# Designing a minibinder against a Tsuneonella short chain dehydrogenase-like protein

The target was a short chain dehydrogenase-like proteobacteria domain-containing protein from Tsuneonella.

Target sequence: MAQAVLRIGPLPGDALDAAQVFYADWAPKARLLLQSEALSLALVINSGEFQGEGWIHSAVQELARAFSVKRVNALIGGDDAAIAATLAYLERAPGVTGQCFQVDSLSVDERAG

Starting binder: MSKKEIIKEVEKAVKKVKESMKELKEYAKKAGISKENVKQILEDSLQNMLYNLKVEVYVDVDKEEVKYEVEEEQ

The two are predicted to dock like this:
């Protein structure tokens, strides 16, 4: 399997609580996937109500550095089409790791000011 | 780790970034990611792949070039 996708379930709105839940419940699953046959991991975090971007970036960087032969990135927000496009890109992007993408609808902003 | 071995590891990472650059630029246009952010994504990715090494990296998105400098030990 080339790229594993881990969809992160609902997280608490408070940033510290969200980080605690992620490290307790989701990080172990991420590490198991990174120890498997997958060549990369994409975390899909679709939580529009919390403001924890800082801890997410740090967690993704630490995973990417700990499994540096593999790639680890995250997607935050977005509709289904934007998420699918980003996952497809990341699957083919050997030089992108440790990054968090704020994923917006791809139907927006062609030339809007 | 010798300087020669460091350069070999850096060249592996540079190759991966160069292989990714065209599609990242296409994705960035659809996702509304600025060219400056594309540069930062690629440079940060290199730093994550090479974080144990003392290497400075530079990405030119327009020319699709990557340059680097390995710091020598005194």

Every structure and every verdict on binding here was computed, and none was measured.

## The first helix and its neighbors

We began with the binder's tyrosine 27 to serine. The tyrosine had hydrogen-bonded to target Thr86 and packed against Thr86, Tyr89 and Phe101. Honestly, in the prediction this mutant looked like a big step backward. No reliable pose emerged, probably because serine was too short to fill the ring's place.

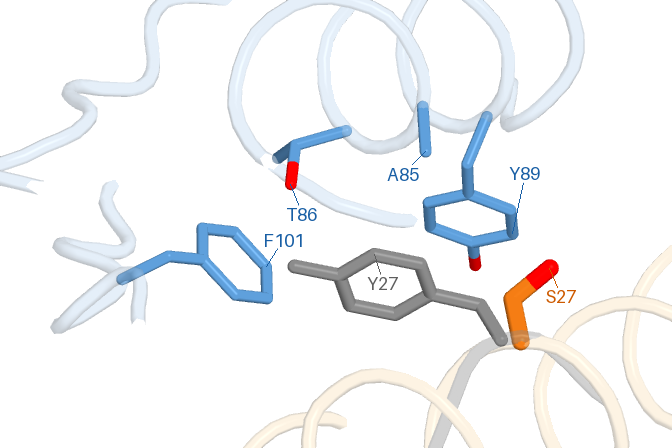
Tyrosine 27 to serine, overlaid on the earlier pose near Thr86, Tyr89 and Phe101, with the old side chain gray, the new one orange and target residues blue. The close-ups each come from a single predicted structure, whose polar contacts are dashed; the discussion ignores those that don't recur across predictions.

Next came lysine 16 to threonine, valine 17 to leucine and isoleucine 41 to leucine. The originals had touched target Pro94 and Gly95, Gly95 alone, and Gln99, respectively. With these changes, the binder was predicted to bind far less avidly. The model could not place it confidently, and no single change could be blamed.

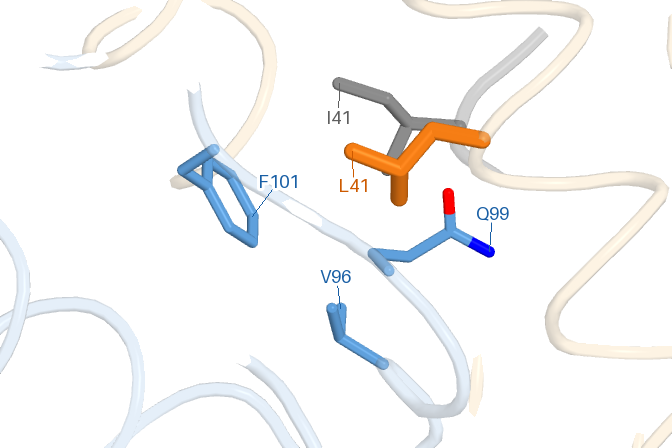
Isoleucine 41 to leucine, with target Val96, Gln99 and Phe101.

Alanine 31, which had grazed target Leu106, then went to leucine. Under this change, the modelled interface became neither stronger nor weaker. The leucine only brushed Leu106 and its neighbors, apparently adding little, while binder Ile33 and Ser45 lost contacts. We kept the starting design.

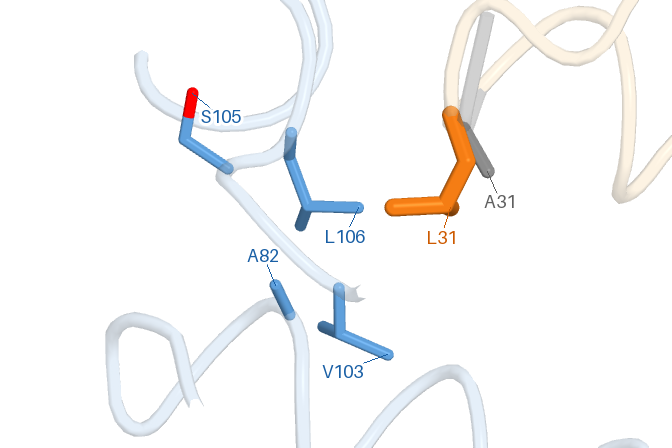
Alanine 31 to leucine, with target Ala82, Val103, Ser105 and Leu106.

The next step combined methionine 21 to isoleucine, glutamate 23 to proline and lysine 30 to leucine. Met21 had no steady target contact, Glu23 had packed on target Tyr89 and formed a salt bridge with Arg92, and Lys30 had grazed Leu106. Scoring the trio suggested better binding, and it became the running best. The new side chains hardly touched the target, though binder Ser20 gained packing on Gly95 and binder Asn48 a hydrogen bond to Gln61. The salt bridge seemed dispensable, but the contacts did not clearly explain the gain.

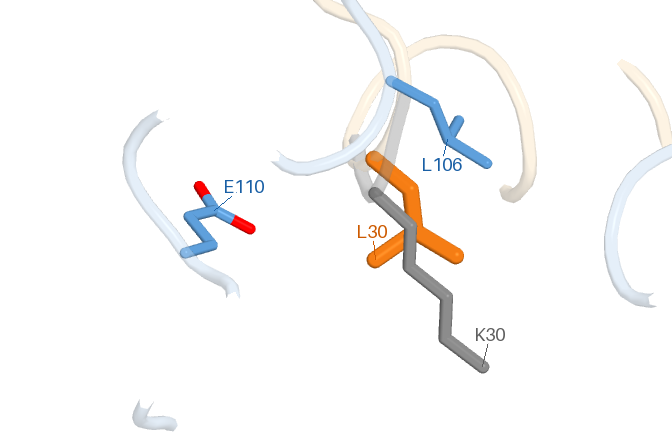
Lysine 30 to leucine, with target Leu106 and Glu110.

Then we tried lysine 16 to isoleucine with isoleucine 41 to leucine. Lys16 had packed on target Pro94 and shared a backbone hydrogen bond with Gly95, while Ile41 had rested on Gln99. This mutant looked like a step backward in the model. Leu41 reached Val96 and Phe101 as well, but the backbone bond vanished, as did binder Ser20's packing on Gly95. A looser hold on that target loop may have outweighed the added packing.

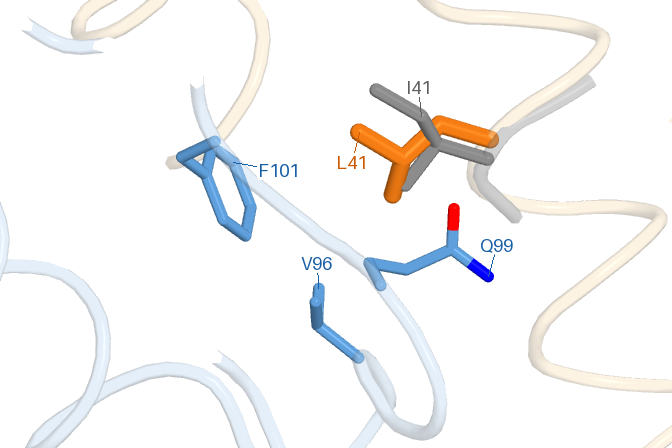
Isoleucine 41 to leucine, beside target Val96, Gln99 and Phe101.

Leucine 24, which had packed on target Tyr89, went to serine. With this change, the binder was expected to bind far more avidly, and we carried it forward. Serine kept the packing and added a hydrogen bond to Tyr89, while binder Pro23 settled against Arg92. A small polar side chain probably let the helix sit closer while satisfying the tyrosine's hydroxyl.

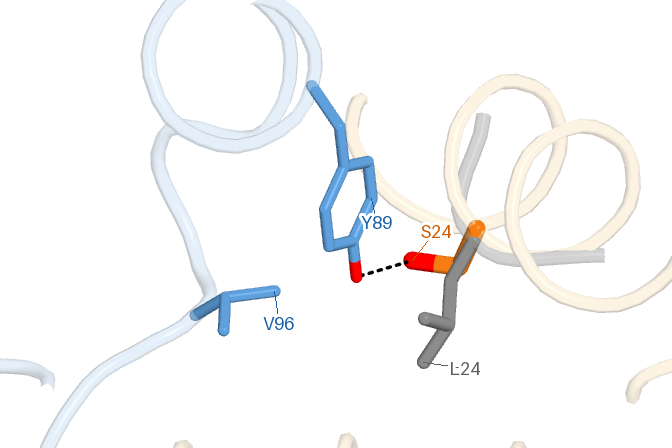
Leucine 24 to serine, with target Tyr89 and Val96.

We followed with tyrosine 27 to phenylalanine, leucine 30 to valine and methionine 49 to isoleucine. Tyr27 had held its earlier contacts plus target Leu106, Leu30 had a backbone hydrogen bond with Ser107, and Met49 had lain on Gly95. Under these changes, the computed interface stayed about as strong, and the running best stood. Val30 lost the backbone bond and Ile49 shifted to Thr97. Phe27 kept all the packing without bonding to Thr86, suggesting that the ring mattered more than its hydroxyl.

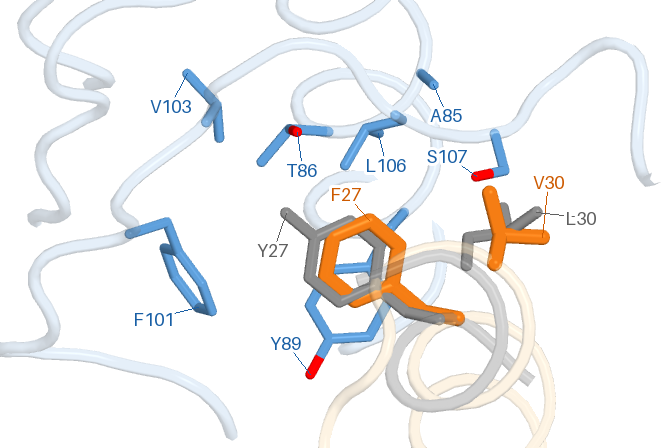
Tyrosine 27 to phenylalanine and leucine 30 to valine, with target Thr86, Tyr89, Phe101, Leu106 and Ser107.

## Around the target's Gly95 loop

Serine 45 went to valine. The serine had packed on target Val96 and hydrogen-bonded to the backbone of Thr97. Scoring this change suggested much poorer binding. Valine touched Gln99 instead, and binder Lys16, Val17 and Asn48 all lost contacts with the loop. Branched and lacking a hydroxyl, it probably could neither fit there nor satisfy the backbone.

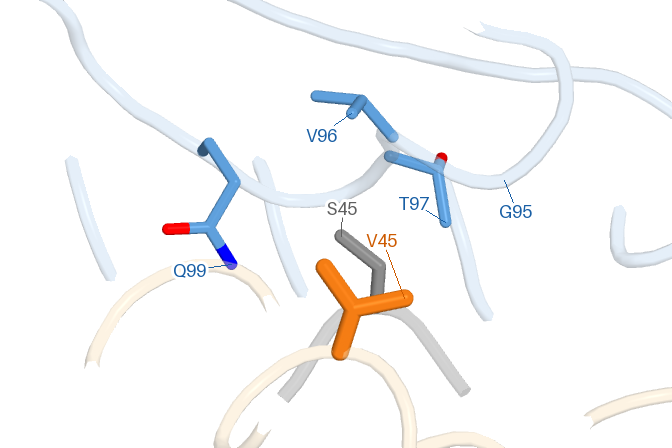
Serine 45 to valine, with target Gly95, Val96, Thr97 and Gln99.

Next were lysine 16 to tryptophan, tyrosine 27 to isoleucine and asparagine 48 to tyrosine. Lys16 had held target Pro94 and Gly95, Tyr27 the patch around Tyr89, and Asn48 had hydrogen-bonded to Arg65 and the Thr97 backbone. Honestly, the prediction looked like a major setback. Tyr48 made broad contact with Gln61, Ala64, Arg65 and Thr97, but Trp16 lost Pro94 and Ile27 retained only Tyr89. Those losses plausibly dominated.

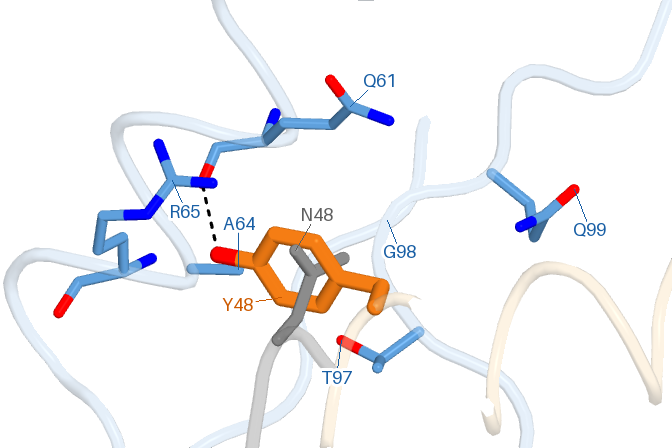
Asparagine 48 to tyrosine, with target Gln61, Ala64, Arg65 and Thr97.

We then paired lysine 16 to arginine with alanine 31 to serine. Lys16 had its usual hold on target Pro94 and Gly95, and Ala31 had skimmed Ser105 and Leu106. With this pair, the binder was predicted to bind much as before, so neither change was kept. Arg16 preserved the loop contacts and added a hydrogen bond to the Pro94 backbone, while Ser31 made a backbone bond with Ser107. Repulsion between Arg16 and nearby target Arg71 may have offset these gains.

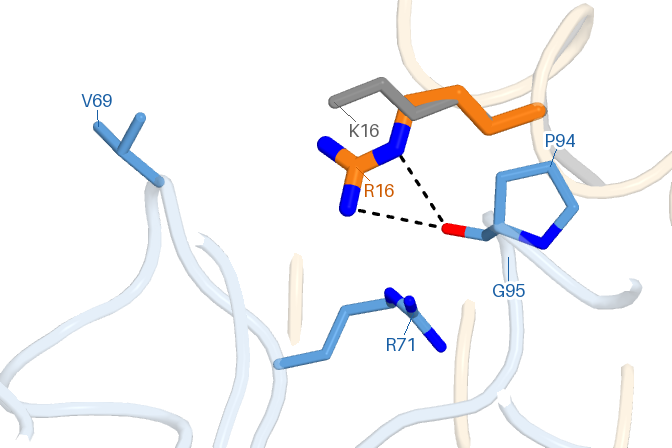
Lysine 16 to arginine, with target Arg71, Pro94 and Gly95.

## Across both helices

The following step brought tyrosine 27 to glutamine, alanine 31 to asparagine and isoleucine 41 to aspartate. Tyr27 had covered target Thr86, Tyr89, Phe101 and Leu106, Ala31 had skimmed Ser105 and Leu106, and Ile41 had packed on Val96 and Gln99. Under these changes, the modelled interface became weaker. Gln27 kept only Tyr89, Asp41 only Gln99, and Asn31 just brushed Leu106. Binder Ser45 gained a hydrogen bond to Gln99, but that apparently could not replace the hydrophobic packing.

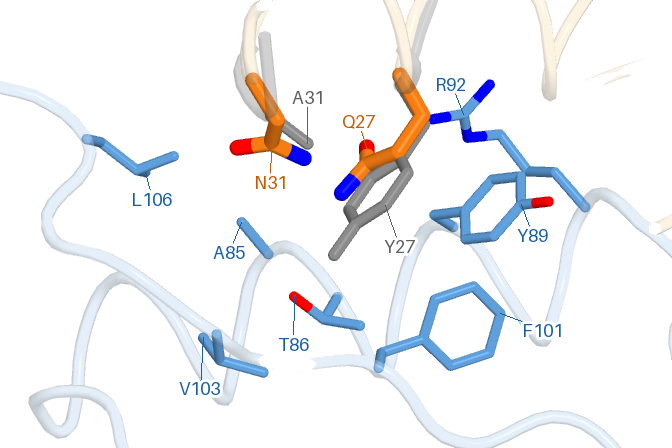
Tyrosine 27 to glutamine and alanine 31 to asparagine, with target Thr86, Tyr89, Phe101 and Leu106.

Then came lysine 16 to arginine, serine 24 to alanine and serine 45 to asparagine. The originals had hydrogen-bonded to target Gly95, Tyr89 and Thr97, respectively. Scoring these changes suggested far poorer binding. No trustworthy pose remained. Since Arg16 had been tolerated earlier, suspicion fell on the loss of one or both serines.

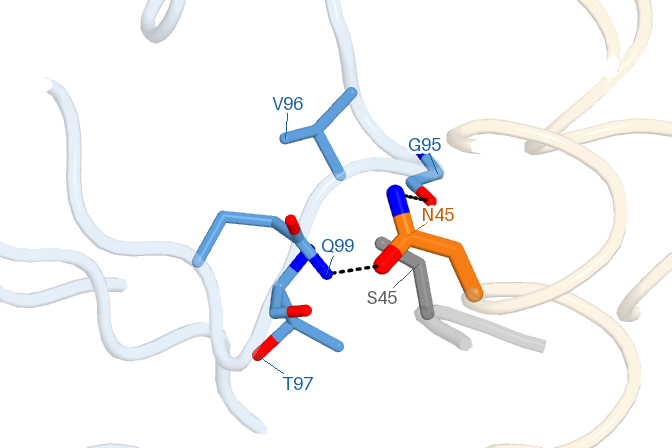
Serine 45 to asparagine, with target Gly95, Val96, Thr97 and Gln99.

Tyrosine 51, in a binder loop resting on target Arg65, went to lysine. This mutant looked like a wash in the model, and we left it behind. Lysine also packed on Arg65, so the ring seemed unnecessary there.

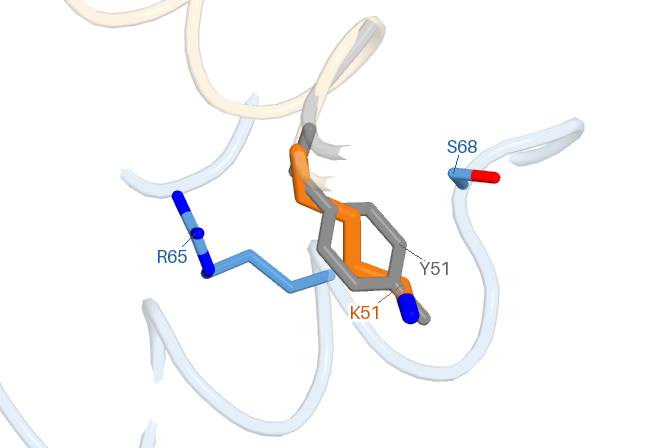
Tyrosine 51 to lysine, with target Arg65 and Ser68.

Next we combined proline 23 to lysine with glutamine 47 to arginine. Pro23 had packed on target Tyr89 and Arg92, while Gln47 had no lasting target contact. With this pair, the binder was predicted to bind more avidly, making it the running best. Lys23 kept the same partners and Arg47 stayed clear of the target. Binder Ile41 gained Phe101, while binder Asn48 lost its bonds to Arg65 and Thr97. Removing a proline may have steadied the helix, though the two changes were never separated.

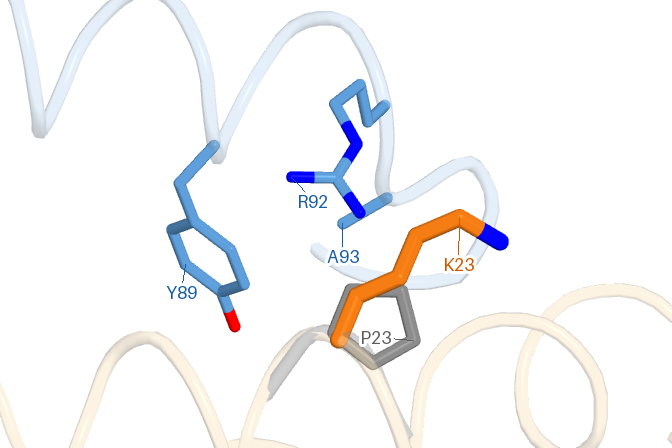
Proline 23 to lysine, with target Tyr89, Arg92 and Ala93.

## The binder's body and its contact face

We tried valine 10 to isoleucine, tyrosine 58 to glutamate and glutamate 71 to leucine, at positions without steady target contacts. Under these changes, the computed interface became neither stronger nor weaker, and none was adopted. The replacements also stayed off the target, which probably explained the indifference.

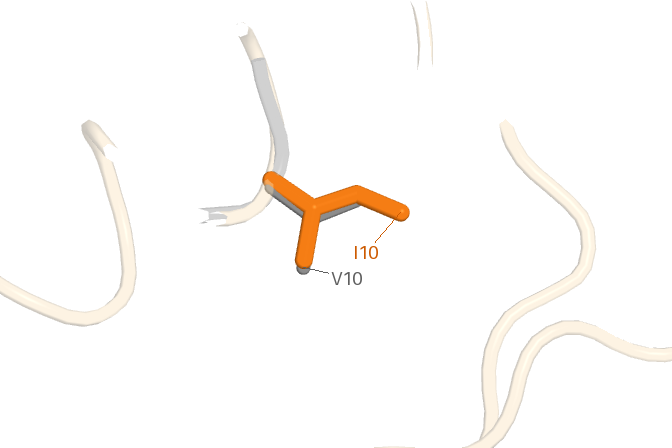
Valine 10 to isoleucine, with no target residue near enough to draw.

Another step joined lysine 16 to glutamate, glutamate 19 to asparagine and serine 45 to valine. Lys16 had held target Pro94 and Gly95, Glu19 had grazed Pro94, and Ser45 had engaged Val96 and Thr97. Scoring this set suggested much poorer binding. The model found no convincing pose. Val45 had been damaging alone and may have sufficed here.

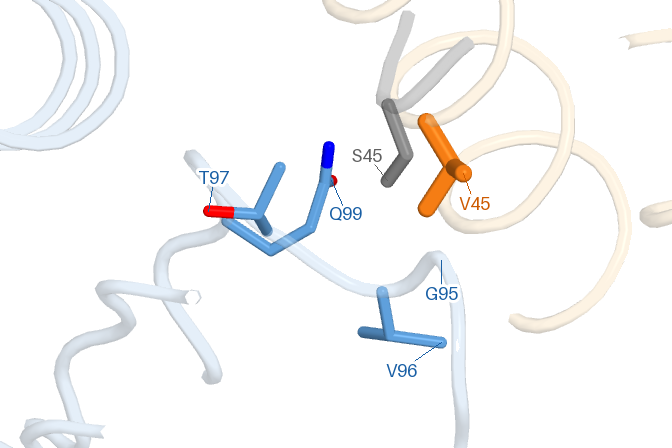
Serine 45 to valine, beside target Gly95, Val96, Thr97 and Gln99.

Then came lysine 23 to tyrosine, serine 24 to tryptophan and leucine 42 to tyrosine. Lys23 had packed on target Tyr89 and Arg92, Ser24 had bonded to Tyr89, and Leu42 had brushed Val96. Honestly, this mutant looked like a severe predicted loss. Its placement was uncertain. Crowding was a plausible cause, especially from tryptophan where serine had outperformed leucine.

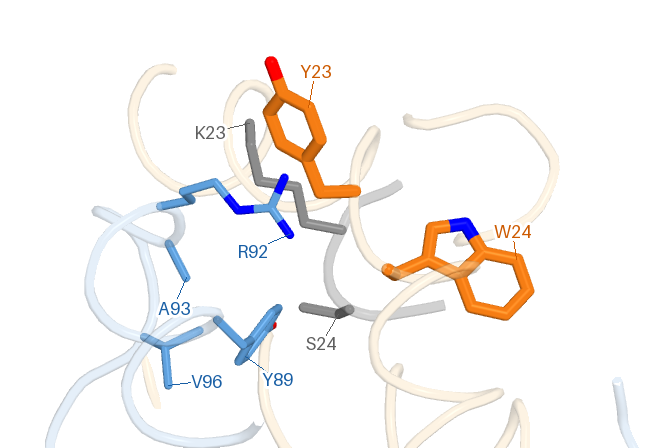
Lysine 23 to tyrosine and serine 24 to tryptophan, with target Tyr89, Arg92, Ala93 and Val96.

## What the target wants

The overall best design carried Ile21, Lys23, Ser24, Leu30 and Arg47. It had a confidently modelled interface and was predicted to bind far better than the start.

Final binder: MSKKEIIKEVEKAVKKVKESIKKSKEYAKLAGISKENVKQILEDSLRNMLYNLKVEVYVDVDKEEVKYEVEEEQ

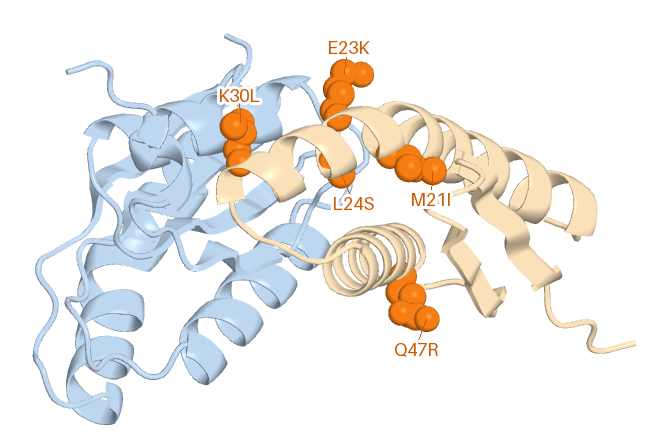
The final complex, with the target pale blue, the binder pale orange and side chains differing from the start as orange spheres.

The predictions favored an aromatic ring at binder position 27, covering target Thr86, Tyr89 and Phe101, and a small hydrogen-bonding serine at 24 against Tyr89. They also favored a close hold on the target's Pro94 to Thr97 loop, with Ser45 bonding to its backbone, lysine or arginine at 16, and Val17, Ser20 and Met49 retained around Gly95. Isoleucine suited position 41, beside target Gln99 and Phe101, although it was never changed alone. Positions 31 and 51 were tolerant, and position 23 needed no salt bridge.

The predictions argued against removing the ring at 27 or putting valine at 45 and, less directly, against enlarging either of the serines at 24 and 45.